# Mutational analysis of a minibinder against an extensin-like C-terminal domain

The surface covered by this binder consisted of several β-strands and their neighbouring loops, where acidic and basic side chains lay among small nonpolar ones. It belonged to an extensin-like C-terminal domain-containing protein from Phyllobacteriaceae. The binder was a helical miniprotein of 76 residues.

Target sequence: MPAAEIACRVELRALGAAFSEADPVSDPAGCRIDYPVTVTSLGAGVALEPPALVNCAVATAAARFLREVVGPAATLHFGKDVEAVRQVSGYVCRPRNGSEKLSEHAYGNALDIAAFELAGGTVVRVEGTIDRSRREFLRSVRTAACGPFKTVLGPGSDADHANHFHFDLGKRRNGGTFCQ

Starting binder sequence: ETLEEFEARVRAAKAAGSKLAAANVYWDLAAALRRSPSGLAEDPEVQRLFRLISRSRDPEIMARYFERLFRYLRSR

Modelled complex:
Amino acid sequence: MPAAEIACRVELRALGAAFSEADPVSDPAGCRIDYPVTVTSLGAGVALEPPALVNCAVATAAARFLREVVGPAATLHFGKDVEAVRQVSGYVCRPRNGSEKLSEHAYGNALDIAAFELAGGTVVRVEGTIDRSRREFLRSVRTAACGPFKTVLGPGSDADHANHFHFDLGKRRNGGTFCQ
Amino acid sequence: ETLEEFEARVRAAKAAGSKLAAANVYWDLAAALRRSPSGLAEDPEVQRLFRLISRSRDPEIMARYFERLFRYLRSR
């Protein structure tokens, strides 16, 4: 295991995430994750539902983002702790829409989020009718994701992202971000 | 929400071809079982079926696993 993967796991544990080592992914279509993890919690007892198969970089970015952004935003807008994140996709072996280029999900390098579960049973869904507090929370989370993640998509980006956020760590040509 | 209501939602999700609607049933059912004193959220077969449902990308396949889960839950 490369030193970078070991260091990533040290940080992921320090963030309090719960995860397990998973078998390498290698698919004839080119889908590949050399050192995948299955993430069951992003830290502080916050479940990832269902558990996601991702690379360690995405796992660490997500756990840090929960601690530094999502948790504080939930407190600010609702006075409540986050209890779970509802995820739609980690690893998925597929091309990008309308392309032969593989999705970042094909490398476990992306995470799609449908909702945030808060204490007391409140569910803040990315899609649907949203009151002001939920809209402001979702906007602040989405805006703050740009930088920590290199690609940020969601409702309004295109038809495929109308009902979830998409965060990925795909390298970009100029080293920048693509956030919509 | 009752088991019968969850079953109706699965049928509607299947008829609509909606993966998201089926995923919402999964999340809401999982949350309901966690709140239940039955201990079924920790049952190995329930967990196995939830994993199969969560990994599926086809609402019809998800519905078949849900049917097995509902049958299992009734037997408990």

On the target, the strands presented Glu49, Arg86, Gln87, Val88, Ser89, Ala114, Glu117 and Arg125, while the loops added Pro50, Val92, Arg94 and Asn163. The binder faced this surface mainly with its second helix. All structures and binding effects described here were computed, not measured. Each step was made in, and compared with, the best design so far, called the parent.

1. The mutation W27Y replaced a helix 2 tryptophan that hydrogen-bonded to the backbone of target Glu49 and lay against Glu49, Arg86 and Ala114. Under W27Y, the interface was predicted to become weaker. The variant could not be placed reliably on the target, so its contacts were unknown. Tyrosine may have been unable to match the breadth and hydrogen-bond geometry of the indole ring. The parent was kept.

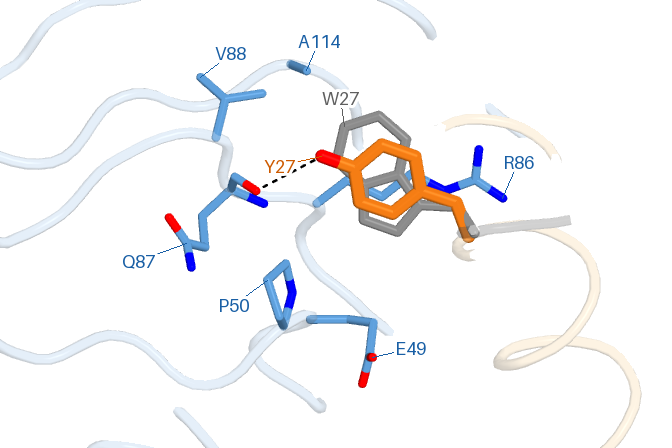
W27Y, with the old side chain in gray, the new one in orange, and target Glu49, Pro50, Arg86, Gln87, Val88 and Ala114 in blue. The close-ups each come from a single predicted structure, whose polar contacts are dashed; a bond that most other predictions lack is treated as absent in the text.

2. Y26S removed the neighbouring aromatic side chain, which hydrogen-bonded to target Glu49 and rested on Pro50. This mutation made little difference to predicted binding. Ser26 formed no lasting contact with the target, and binder Trp27 lost its packing against Glu49. The contacts did not explain why these losses were tolerated, and the parent remained unchanged.

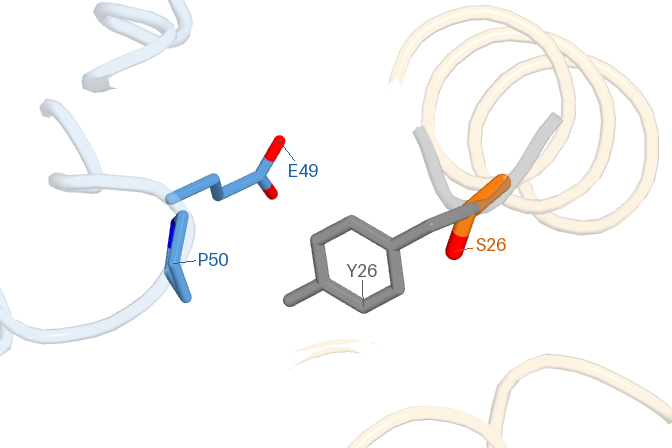
Y26S beside target Glu49 and Pro50.

3. K19R exchanged one basic residue for another in helix 2, where the lysine had no persistent partner on the target. With this mutation, predicted binding went up. Arg19 formed a hydrogen bond to the backbone of target Val88, probably because the longer side chain and its guanidinium group could reach an acceptor that lysine had not held. K19R was carried forward.

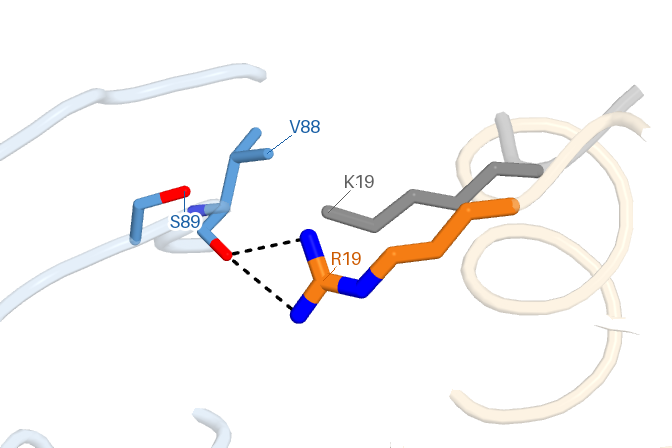
K19R with target Val88 and Ser89.

4. R51A shortened a helix 3 arginine that made no regular contact with the target. The R51A variant was predicted to bind better. Alanine did not engage the target either, so the contacts offered no explanation, although its high helix propensity could have played a part. The variant became the parent.

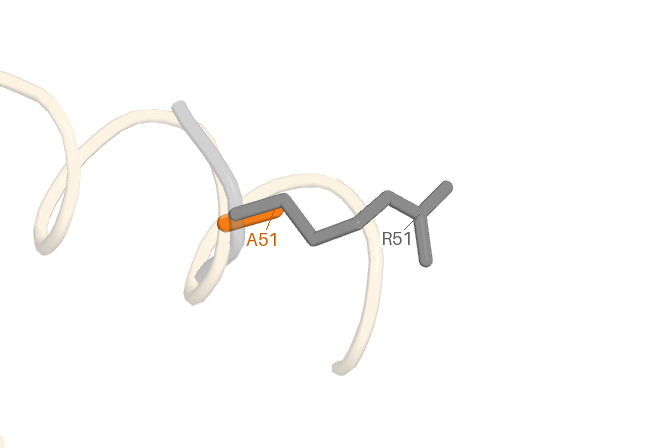
R51A, with no target residue near enough to be drawn.

5. N24E placed an acid in helix 2, where the asparagine had only grazed target Arg86 and Arg125. Under N24E, the modelled interface became weaker. Glu24 formed salt bridges with both arginines, binder Tyr26 gained a hydrogen bond to target Glu49, and binder Trp27 met target Val88. However, the binder lost the hydrogen bond from Arg19 to Val88, the contact of Leu20 with Asn163, and the salt bridge from Asp28 to Arg125. The new interactions apparently cost more than they supplied, and the mutation was dropped.

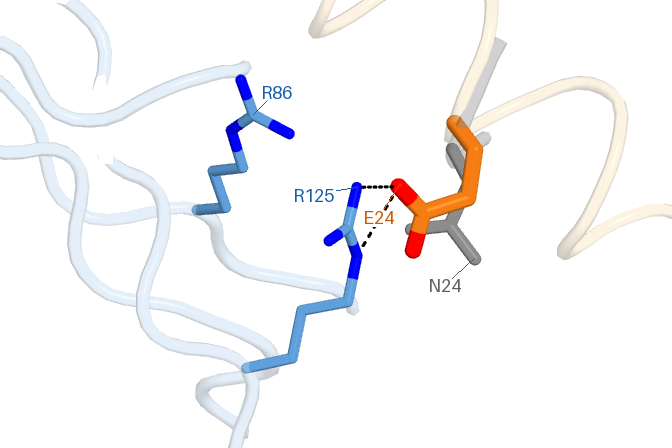
N24E with target Arg86 and Arg125.

6. Y26T put threonine in place of the helix 2 tyrosine, which in this parent lay against target Pro50. It hurt predicted binding severely, and no dependable arrangement of the complex emerged. Loss of the ring alone was an incomplete explanation, since serine had been tolerated in step 2. The altered parent, or the poor fit of a β-branched residue in a helix, may have contributed. Tyr26 stayed.

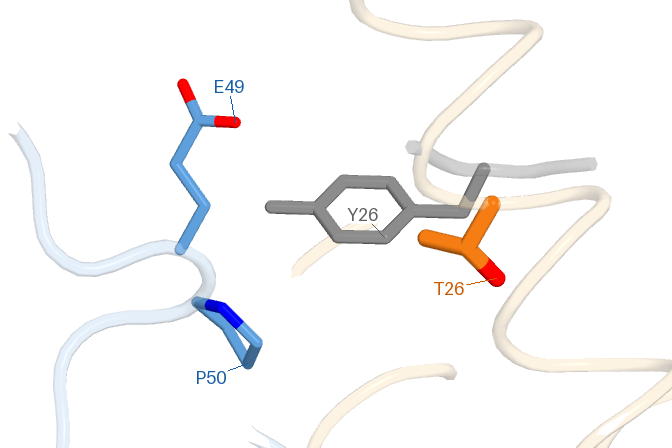
Y26T beside target Glu49 and Pro50.

7. S54A/R57Q changed two binder residues. Ser54, in helix 3, touched target Pro50, while Arg57, in a loop, lay against target Val92 and near the like charge of Arg94. When both mutations were made, predicted binding went down. Ala54 still touched Pro50, but Gln57 had no stable contact. Losing the packing against Val92 may have outweighed any relief of repulsion, though neither mutation was tested alone. Neither was kept.

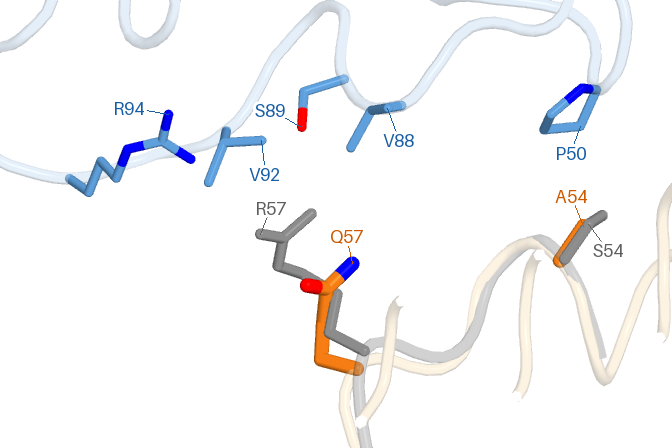
S54A/R57Q with target Pro50, Val88, Ser89, Val92 and Arg94.

8. N24E/R34W altered two sites in helix 2. Asn24 lightly touched target Arg86 and Arg125, and Arg34 formed salt bridges with target Glu49 and Glu117. The double variant was predicted to bind far worse, and its position on the target was uncertain. Tryptophan could not replace the salt bridges, which plausibly added to the penalty already seen with N24E alone. The parent was retained.

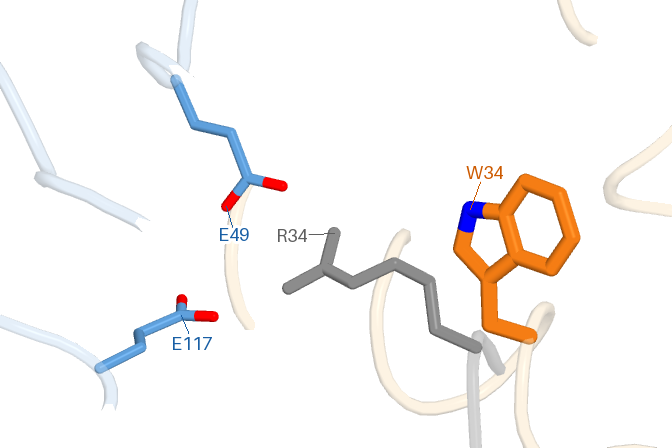
R34W with target Glu49 and Glu117.

9. A31I enlarged a helix 2 alanine that just reached target Arg86 and Glu117. Under A31I, the interface was predicted to become much weaker. No trustworthy bound structure was obtained. A bulky, branched side chain may have crowded these target residues, both of which formed salt bridges with the binder in the parent. Ala31 was kept.

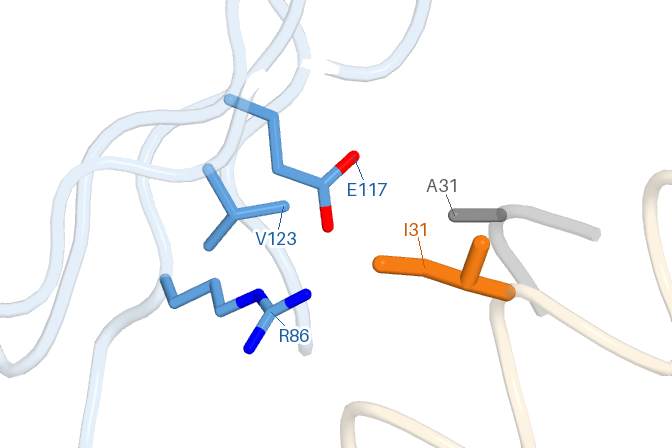
A31I with target Arg86, Glu117 and Val123.

10. A23L enlarged another helix 2 alanine, one with no sustained target contact. This mutation helped predicted binding greatly. Leu23 settled against target Val88, suggesting that it spanned a gap the methyl group had left open and buried nonpolar surface on the strand. Leucine is also well suited to a helix. A23L was carried forward.

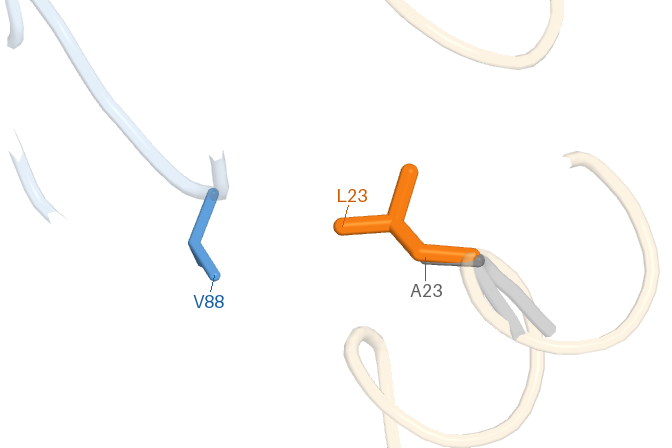
A23L with target Val88.

11. Y26S was made again, now in the K19R/A23L/R51A parent, where Tyr26 still rested on target Pro50. In this binder, predicted binding fell sharply. As in step 2, serine made no lasting contact, so its contacts did not account for the different outcome. The importance of the ring seemed to depend on the rest of the binder. The mutation was discarded.

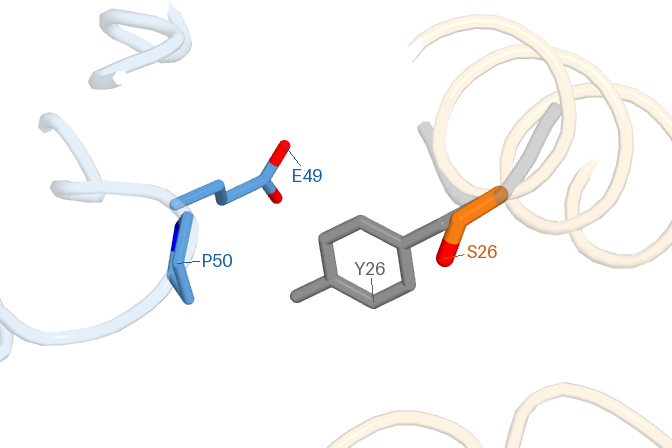
Y26S with target Glu49 and Pro50.

12. W27E substituted an acid for the helix 2 tryptophan, which now touched target Glu49, Pro50, Arg86, Gln87 and Ala114 and retained its hydrogen bond to the Glu49 backbone. For the W27E variant, computed binding was far worse. The complex could not be modelled with confidence. Glutamate lacks both the broad ring and its hydrogen-bond donor, and its charge may also have been unfavorable near Glu49. Trp27 remained.

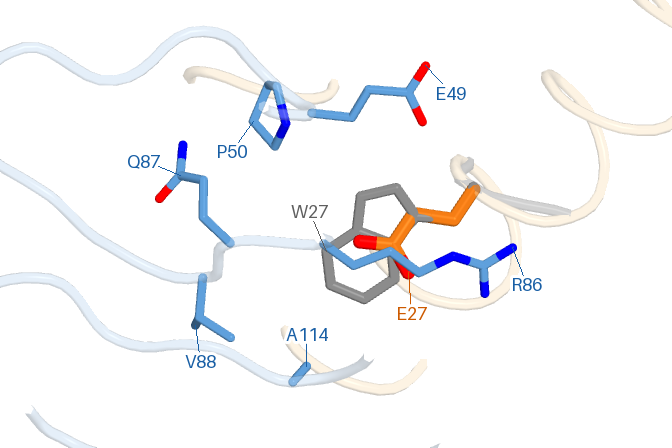
W27E laid onto the parent's pose, with target Glu49, Pro50, Arg86, Gln87, Val88 and Ala114.

13. K14Y/N24H replaced Lys14 in helix 1, which had no consistent target contact, and Asn24 in helix 2, which brushed target Arg125. Under the pair, the predicted interface became stronger. Tyr14 found no steady partner, but His24 lay against Arg125, and binder Arg9 came near that same arginine despite their like charges. Contact between the flat imidazole ring and the arginine was a plausible source of the gain, but the effects of the two mutations could not be separated. Both were carried forward.

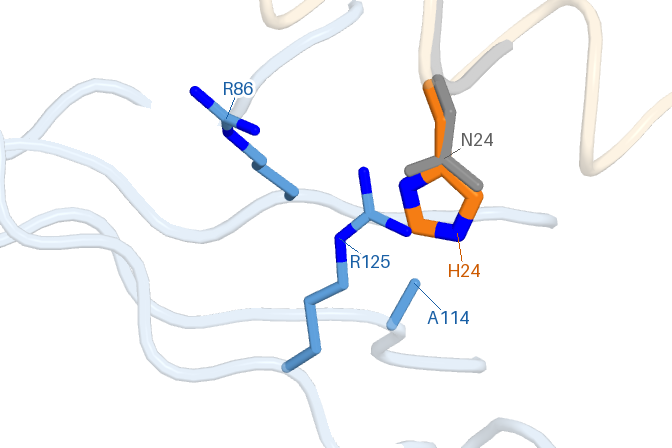
N24H with target Arg86, Ala114 and Arg125.

14. R34M removed the charge of the helix 2 arginine that paired with target Glu49 and Glu117 and sat close to target Arg86. It hurt predicted binding. Met34 held no regular contact with the target, which suggested that the salt bridges had been worth more than any repulsion from Arg86 had cost. The parent was kept.

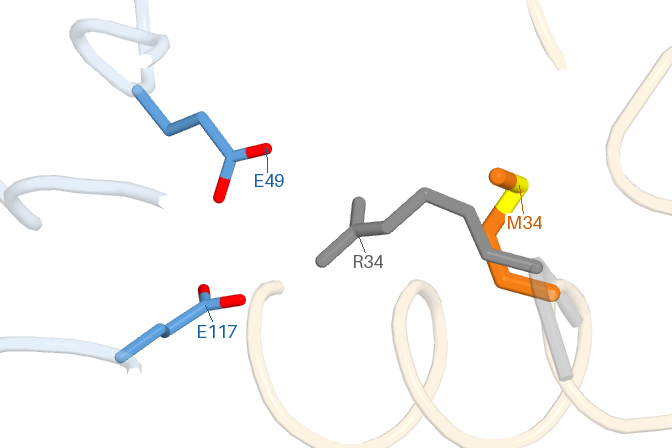
R34M with target Glu49 and Glu117.

15. W27D introduced a short acid in place of the tryptophan that hydrogen-bonded to the target's Glu49 backbone and covered Glu49, Pro50, Arg86, Gln87 and Ala114. With this mutation, predicted binding dropped steeply, and no reliable binding mode was found. Like tyrosine and glutamate, aspartate presumably could not reproduce the shape and hydrogen bonding of the indole. It was not adopted.

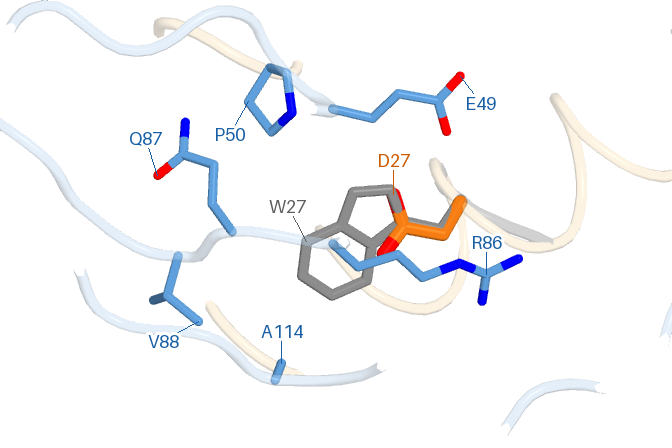
W27D laid onto the parent's pose, with target Glu49, Pro50, Arg86, Gln87, Val88 and Ala114.

The best design overall was K14Y/K19R/A23L/N24H/R51A, the parent established in step 13. It was predicted to bind far better than the starting design, and its interface was modelled with confidence.

Final binder sequence: ETLEEFEARVRAAYAAGSRLAALHVYWDLAAALRRSPSGLAEDPEVQRLFALISRSRDPEIMARYFERLFRYLRSR

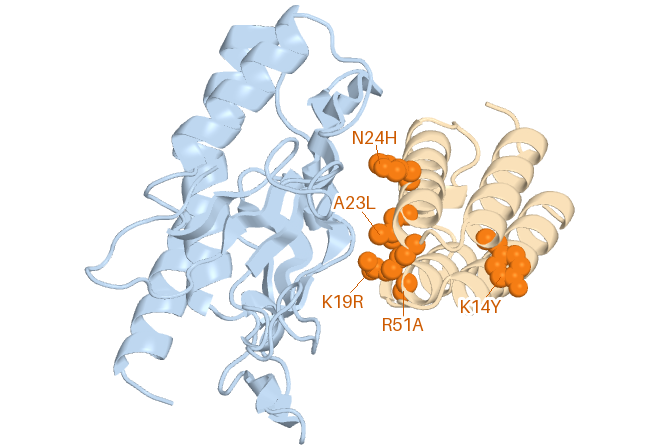
The whole final complex, with the target in pale blue, the binder in pale orange, and side chains that differ from the start as orange spheres.

Against this target, the predictions favored an interface carried by binder helix 2. They called for tryptophan at position 27, covering the patch around target Glu49, Arg86 and Ala114, and for arginine at 34, pairing with target Glu49 and Glu117. Target Val88 was best engaged by a nonpolar leucine at 23 together with an arginine at 19 that hydrogen-bonded to its backbone. Tyrosine at 26, lying on target Pro50, was dispensable in the starting design but strongly preferred in later parents. Histidine at 24 was favored in combination with tyrosine at 14, and alanine at 51 helped without an evident contact.

Binder Ser54 and Arg57 were preferred to the alanine and glutamine tried together in their place. In the final model Ser54 touched target Pro50, while Arg57 hydrogen-bonded to target Ser89 and lay against Val92. Binder Leu20 met target Asn163, and binder Asp28 paired with target Arg86 and Arg125, but neither position was varied. The predictions argued against replacing Trp27, especially with an acid, and against a small polar residue at 26, a bulky isoleucine at 31 or loss of the positive charge at 34. They also disfavored glutamate at 24, whose new salt bridges came with losses elsewhere in the interface.